The target was a carrier domain-containing protein from *Nitrospira* sp., and the sequence modelled may be only one domain of it. Carrier domains typically hold reaction intermediates on a flexible phosphopantetheine arm and pass them between enzymes.

Target sequence: MVNNAIEERVREIILERVPKSRKEGLGSTDQLLSGGLLDSLGILDVVTILEQTFDLTVDDEELVPENFESIESISAFIHKKRGAAESGPSKDV

The site lay mostly on helical surface, with nearby loops completing it. Its center was greasy, formed by L41, I43, L44 and V47 with L63 and V64 from a loop. Around this center stood many acidic residues, among them D39, D45, E51, D60 and E61. A binder therefore met a hydrophobic patch with a strongly negative rim.

The binder was a nanobody of 123 residues, numbered sequentially along the chain rather than by an antibody scheme.

Starting nanobody: QVQLVESGGGLAKPGGSLRLSCVATGTTFRYLTLGWYRQAPGKDRELVAEITRKGSTNYADSVKGRFTISRDDAKNAVYLQMSDLKSEDTAVYYCNISASLLGAPEEDRTDYWGQGTRVTVSS

Computed backbone of the complex, before any changes:
Amino acid sequence: MVNNAIEERVREIILERVPKSRKEGLGSTDQLLSGGLLDSLGILDVVTILEQTFDLTVDDEELVPENFESIESISAFIHKKRGAAESGPSKDV
Amino acid sequence: QVQLVESGGGLAKPGGSLRLSCVATGTTFRYLTLGWYRQAPGKDRELVAEITRKGSTNYADSVKGRFTISRDDAKNAVYLQMSDLKSEDTAVYYCNISASLLGAPEEDRTDYWGQGTRVTVSS
């Protein structure tokens, strides 16, 4: 459920930035950088939007292709960051 | 559609000062390395100064102590303060932004360039 909502929002962000001719049929595992859909500037622009959209901080060490190479990779990265950041009160109560 | 617009070039006397500005639209500087390059007539384009997202700077030996690069990410702007100008500084100065991910192949690096602003230093 959370992954679906995250992936849908990520897909919207990516679709706004890829060439119009490449929007149809964009798959969750399609390679954004190596597949030529975005260049490195485009990826870093997306990172900025993700930080704003999901209220998170991306550290320099996390700016690696593995984290941002696909909609699926970005979604997994966001899920991991939100899990780490949401260490609130225990649900034991 | 990334666009870089340089300004602040012009004519200066030896020992004078100029401040170059470069403002970007269509992107944000936040994760980028920003730079100034120059090209004198008959020479290759050369690095003058660069500044990383963390503020680390690198200068050509010929301009150390005379030029200062700075960035204002809120304004999407990068600046080059040029002091103690010399005739050898005469060139077209180009704004550059450079994007790459950590550990990515060099061919994945993306560079964008401004149109250039001319600096002429003569008596």

In this first template, Y31 of CDR1 packed against target L44, V47, E51 and L63, while R30 formed a salt bridge with E51. In CDR2, R53 and K54 both paired with D60. CDR3 supplied L101 and L102 near L63 and V64, and T110 and Y112 near D39. Both the structures and the verdicts on binding described below were computed, the verdicts being derived from scores on predicted interfaces, and nothing here was measured at the bench. Each variant was compared with the template current at the time.

### Variant R109Y

The first substitution replaced the arginine at position 109 of CDR3 with tyrosine. R109 sat at the edge of the interface, with only marginal contact to target S40. Predicted binding was weaker, and the template was left unchanged. Y109 remained just as marginal beside S40, although the neighboring T110 gained packing on L41. The contacts did not explain the loss; removing a positive charge near an acidic surface may have contributed.

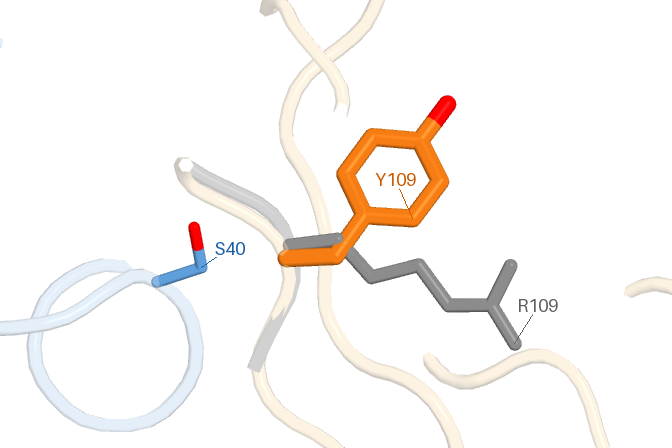
Close-up of R109Y near target S40, with the old side chain in gray, the new one in orange and the target in blue. Throughout, dashed lines are the polar contacts of just the one model drawn; the description keeps to bonds found in a majority of the models.

### Variant T28F

At position 28 in CDR1, threonine was exchanged for phenylalanine. T28 had made only slight contact with target D45 and T48. Predicted affinity increased, and F28 was carried into the template. The new side chain packed on D45, T48 and I49, and the backbone of residue 28 now hydrogen-bonded to D45. The larger hydrophobic surface probably helped by covering a part of the helix that threonine was too small to fill.

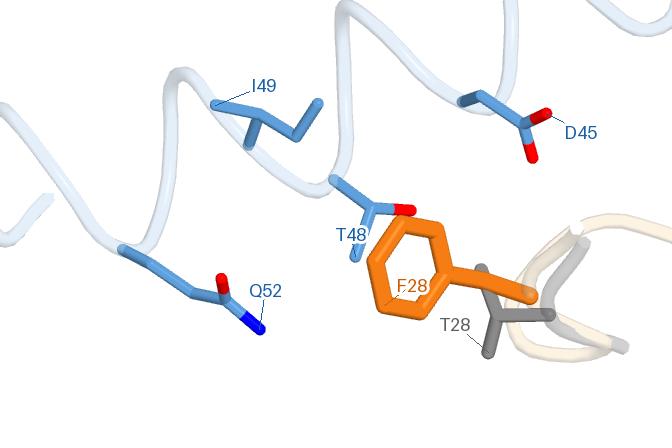
Close-up of T28F, with target residues D45, T48, I49 and Q52.

### Variant R53H

This substitution put histidine in place of R53 in CDR2, where the arginine had formed a salt bridge with target D60. Predicted binding was stronger with H53, which joined the template. The salt bridge gave way to a hydrogen bond with D60, accompanied by packing on the same residue. Histidine is shorter and less flexible than arginine, which may have made the contact easier to hold, though this remains an inference.

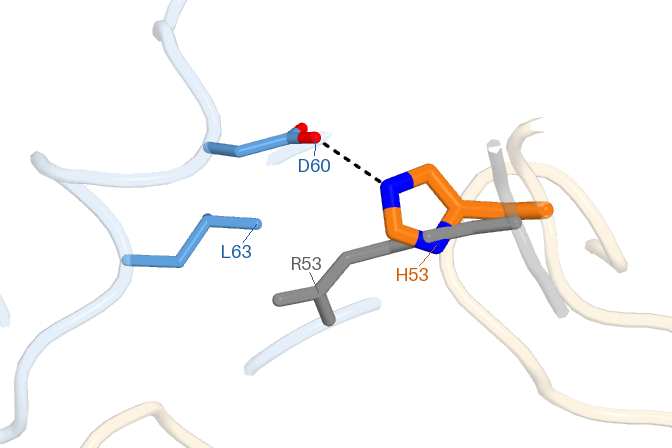
Close-up of R53H, with target residues D60 and L63.

### Variant I97W

Tryptophan replaced I97, a residue at the start of CDR3 that lightly touched target L41. Predicted affinity fell sharply, so I97 was retained. The model no longer gave a reliable placement of the nanobody on the target, and no new contacts could be read from it. The much bulkier side chain may have been too large for the space near L41.

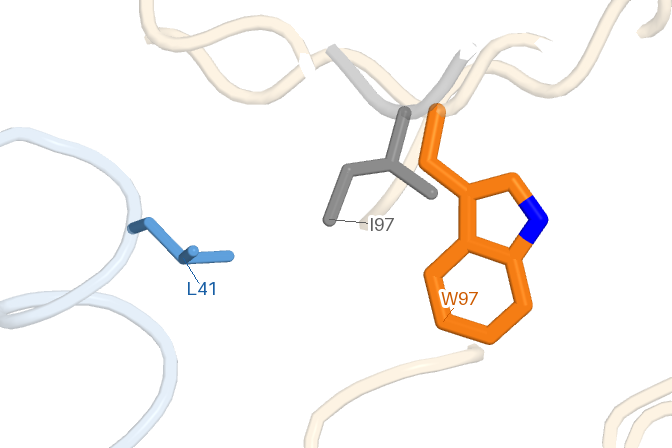
Close-up of I97W, with target residue L41.

### Variant Y31M

Here Y31, in CDR1, became methionine. The tyrosine lay over the center of the site: it packed on target L44, V47, E51 and L63, hydrogen-bonded to E51, and reached the backbone of V58 with a further hydrogen bond. The outcome was a large drop in predicted affinity, and Y31 stayed. M31 still packed on L44, V47 and L63, but both hydrogen bonds and the contact with E51 were gone. Methionine supplied greasy surface without the aromatic ring or the polar group, a likely reason for the loss.

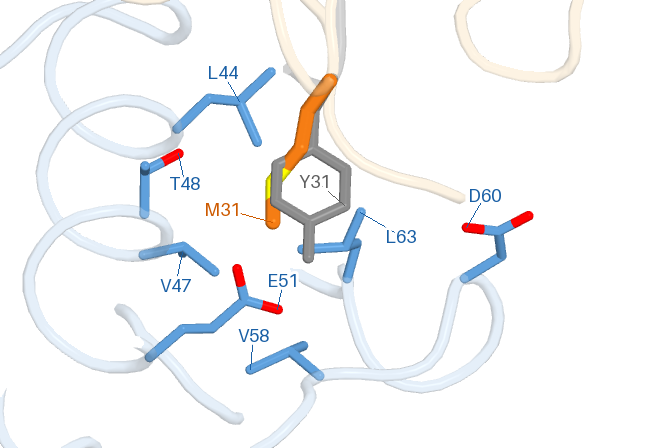
Close-up of Y31M, with target residues L44, V47, T48, E51, V58, D60 and L63.

### Variant F28N

Position 28 was revisited, with asparagine substituted for the phenylalanine now in the template. F28 packed on target D45, T48 and I49, and its backbone hydrogen-bonded to D45. Predicted binding was weaker, and F28 was kept. N28 formed hydrogen bonds with D45 and T48 but packed only on T48. The added polar contacts apparently did not make up for the lost hydrophobic cover.

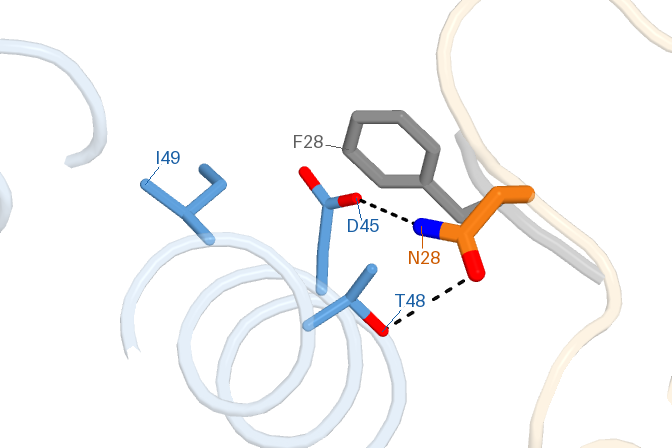
Close-up of F28N, with target residues D45, T48 and I49.

### Variant A104S

In CDR3, A104 was changed to serine, a small substitution at a residue that only grazed target P65. Predicted affinity was essentially unchanged, and the template kept its alanine. S104 grazed P65 in the same way. So slight a change in size, at so peripheral a contact, would be expected to matter little.

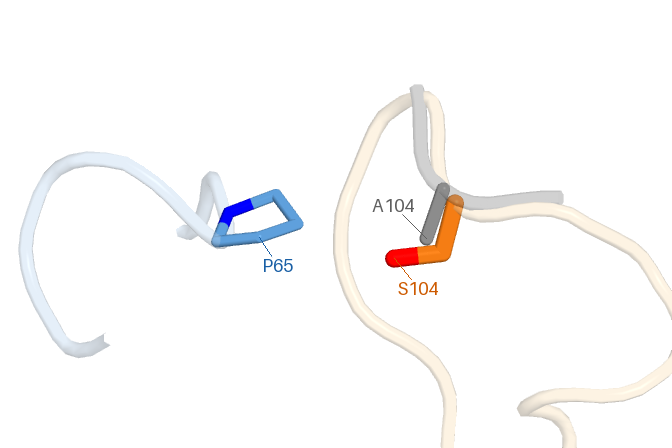
Close-up of A104S, with target residue P65.

### Variant Y31W

Tryptophan was next placed at position 31. The tyrosine there packed on target L44, V47, E51 and L63, with hydrogen bonds to E51 and to the backbone of V58. Predicted affinity rose, and W31 entered the template. It held the earlier packing and the hydrogen bond to E51, and added packing on V58 and D60. The hydrogen bond to the V58 backbone was lost, as was the packing of H53 on D60. The larger aromatic surface plausibly outweighed both losses.

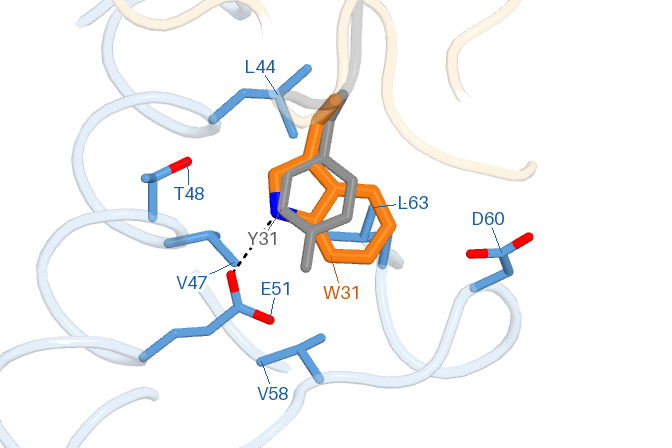
Close-up of Y31W, with target residues L44, V47, T48, E51, V58, D60 and L63.

### Variant W31K

The same position then received lysine. W31 packed on target L44, V47, E51, V58, D60 and L63 and hydrogen-bonded to E51. Predicted binding was far weaker, and the tryptophan remained. K31 gained a salt bridge with E51 and a hydrogen bond to the backbone of V58, but of the broad packing only the contact with L44 survived. H53 packed on D60 again, while R30 lost its packing on T48 and L101 its packing on S40. A charge match with E51 apparently could not replace an aromatic ring over the greasy center.

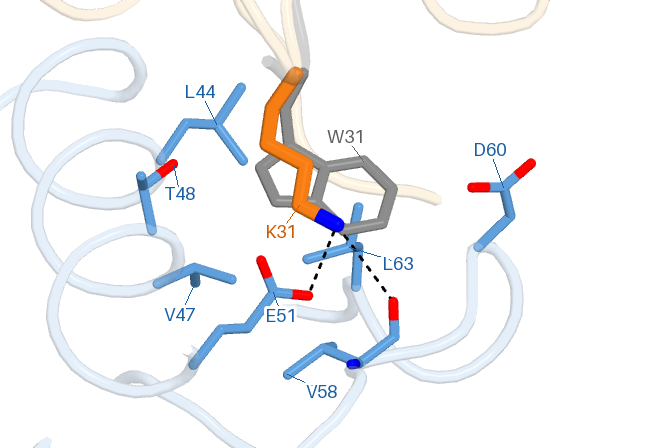
Close-up of W31K, with target residues L44, V47, T48, E51, V58, D60 and L63.

### Variant L101F

L101 of CDR3, which packed on target S40, I43, L44 and P65, was replaced by phenylalanine. Predicted affinity decreased, leaving L101 in place. F101 kept I43, L44 and P65 and exchanged S40 for L33. Elsewhere, W31 no longer packed on D60, and L102 lost its packing on E61 and V64. The larger ring may have disturbed its neighbors, since its own contacts were nearly as many as before.

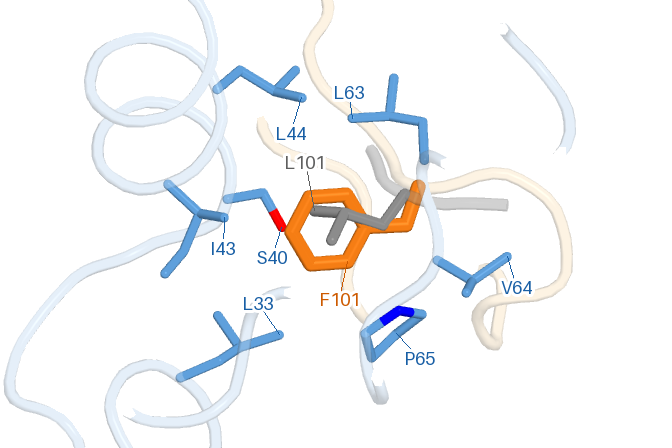
Close-up of L101F, with target residues L33, S40, I43, L44, L63, V64 and P65.

### Variant G26L

Leucine was substituted for G26, at the start of CDR1, where the glycine came close to target D45 without substantial contact. Predicted binding was much weaker, and the glycine was retained. No dependable complex was predicted, so the contacts could not be compared. Glycine has no side chain and allows unusual backbone shapes; leucine may have upset the loop or crowded the target.

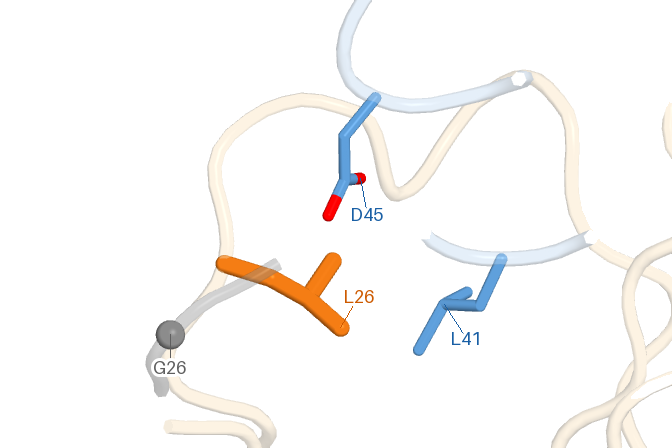
Close-up of G26L laid onto the pose of the earlier design, with target residues L41 and D45.

### Variant D108L

At position 108, late in CDR3, aspartate gave way to leucine. In the template, D108 met the target through a hydrogen bond from its backbone to S40. Predicted affinity showed no real change, and D108 was kept. L108 preserved that backbone bond and added packing on L33, while W31 lost its packing on D60. Because the main contact came from the backbone, the side chain may have had little influence.

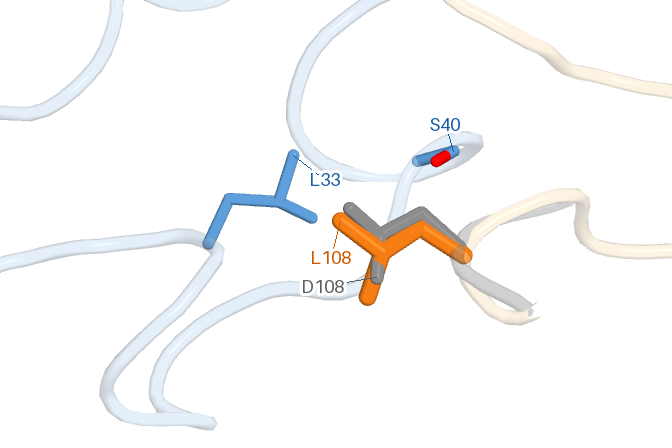
Close-up of D108L, with target residues L33 and S40.

### Variant R109K

Lysine was tried in place of R109, the residue at the margin of the site near target S40. Predicted binding held level, and the arginine stayed in the template. K109 had the same marginal contact with S40. Both side chains carry a positive charge, which may be why the exchange made so little difference.

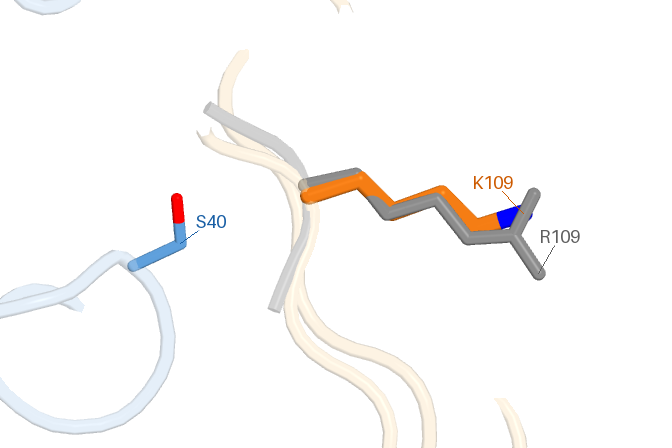
Close-up of R109K, with target residue S40.

### Variant A99P

Proline replaced A99, a small CDR3 residue packed on target S40 and L41. Predicted affinity fell, and the alanine was retained. P99 kept both contacts, but others weakened: W31 lost its packing on D60, L102 on E61 and T110 on D39. Proline's rigidity may have shifted the loop slightly, although the local contacts alone did not show why the variant did worse.

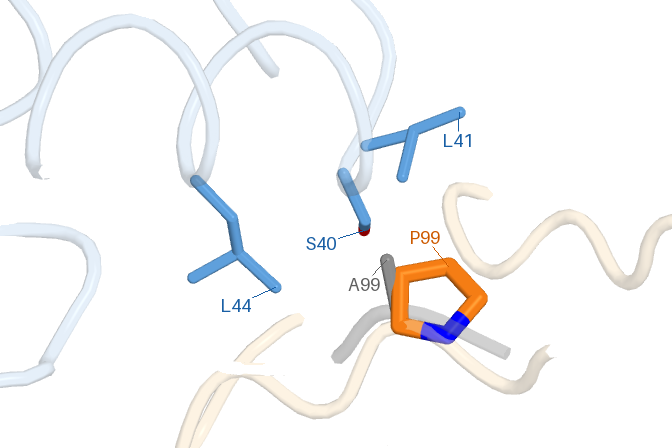
Close-up of A99P, with target residues S40, L41 and L44.

### Variant D108S

Serine was the next residue placed at position 108, where the aspartate's backbone hydrogen-bonded to target S40. There was again no meaningful shift in predicted affinity, and the template did not change. S108 made the same backbone hydrogen bond and nothing more, consistent with a side chain that contributed little.

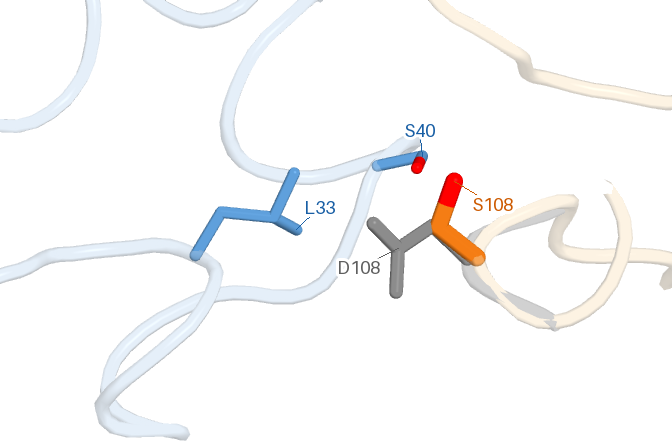
Close-up of D108S, with target residues L33 and S40.

### Variant D108T

Threonine followed at the same position, again replacing an aspartate whose contact was the backbone hydrogen bond to target S40. Predicted binding was about as strong as before, and D108 remained. T108 retained the bond and packed on L33. A104 gained packing on P65, while W31 lost its packing on D60. These small exchanges appeared to cancel out.

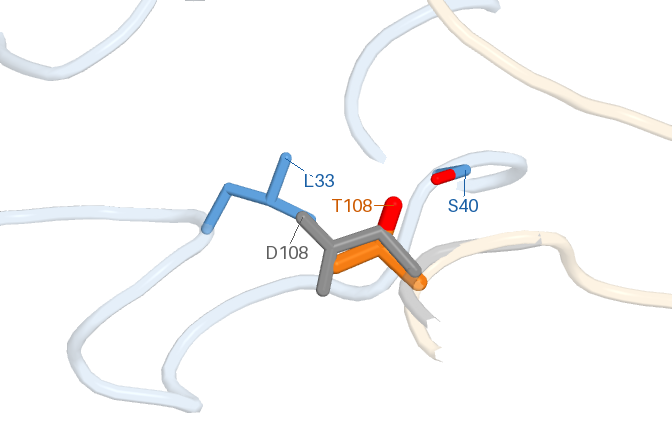
Close-up of D108T, with target residues L33 and S40.

### Variant A99W

A99, packed on target S40 and L41, was then replaced by tryptophan. The result was a large decrease in predicted affinity, and A99 was kept. W99 packed on S40, L44 and L63 but no longer on L41. In CDR1, T27 and the backbone of F28 lost their hydrogen bonds to D45, and F28 lost its packing on I49. The bulky ring probably pushed its way in at the expense of CDR1.

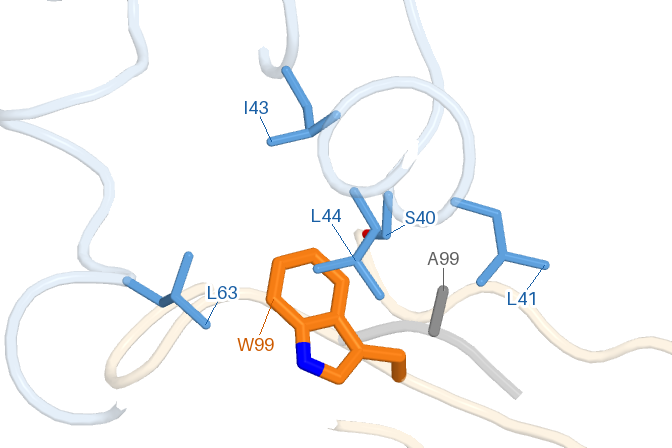
Close-up of A99W, with target residues S40, L41, I43, L44 and L63.

### Variant L102T

Threonine was substituted for L102 in CDR3. The leucine packed on target E61 and V64 and shared a backbone-to-backbone hydrogen bond with L63. Predicted affinity stayed about the same, and L102 was left in place. T102 kept the backbone pairing and the packing on V64, and its side chain hydrogen-bonded to the backbones of D60 and L63. The packing on E61 was lost, as was that of W31 on D60. New polar contacts may have offset the lost hydrophobic ones.

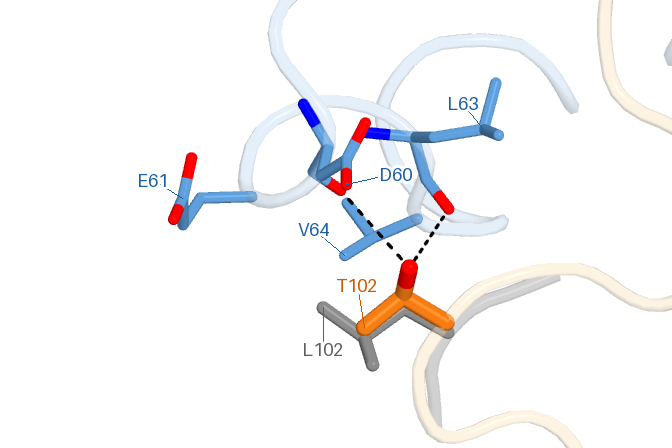
Close-up of L102T, with target residues D60, E61, L63 and V64.

### Variant R30F

The last substitution exchanged R30 of CDR1 for phenylalanine. R30 packed on target T48 and formed a salt bridge with E51. Predicted binding was weaker, and the arginine was retained. F30 made no lasting contact with the target. Losing a positive charge beside an acidic residue is the likely reason.

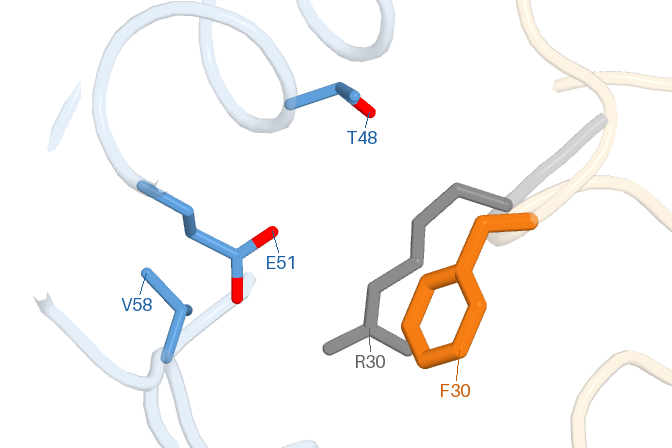
Close-up of R30F, with target residues T48, E51 and V58.

### The final template

The best design overall was the template carrying T28F, R53H and Y31W. Its predicted affinity was far higher than that of the starting nanobody, and its interface was modelled with confidence.

Final nanobody: QVQLVESGGGLAKPGGSLRLSCVATGTFFRWLTLGWYRQAPGKDRELVAEITHKGSTNYADSVKGRFTISRDDAKNAVYLQMSDLKSEDTAVYYCNISASLLGAPEEDRTDYWGQGTRVTVSS

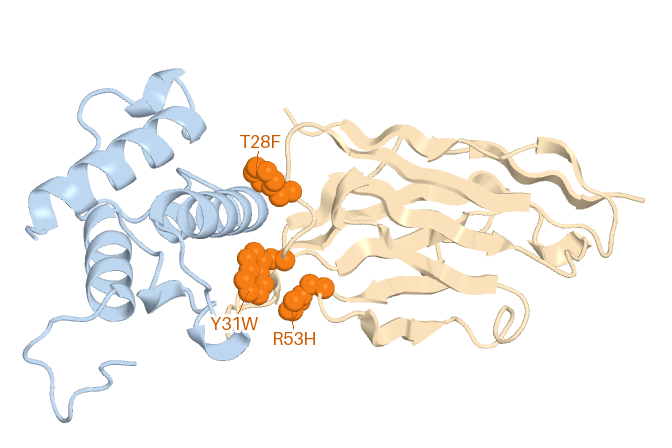
The whole final complex, with the target in pale blue, the nanobody in pale orange and the side chains that differ from the start as orange spheres.

### What this target wants from a binder

The predictions favored a broad aromatic residue over the greasy center formed by L44, V47 and L63. At position 31, tryptophan surpassed tyrosine, while methionine and lysine were both far worse, so neither greasiness nor charge alone sufficed. Position 28 favored phenylalanine over threonine and asparagine beside D45, T48 and I49.

The acidic rim called for more selective treatment. Arginine at position 30 suited E51 better than phenylalanine did, and position 109 tolerated lysine but not tyrosine. Yet histidine was preferred to arginine at position 53, opposite D60, where K54 still provided a salt bridge. Positive charge thus appeared useful at the rim, but not the best choice at every point.

Close to the helix, bulk was the main hazard. The predictions favored alanine at position 99 over proline or tryptophan, isoleucine over tryptophan at 97, leucine over phenylalanine at 101 and glycine over leucine at 26. Positions 102, 104 and 108 tolerated the substitutions tried, and at 102 and 108 the backbone hydrogen bonds persisted throughout. T27, L32, K54, T110 and Y112 also touched the target but were never varied, so their importance remains open.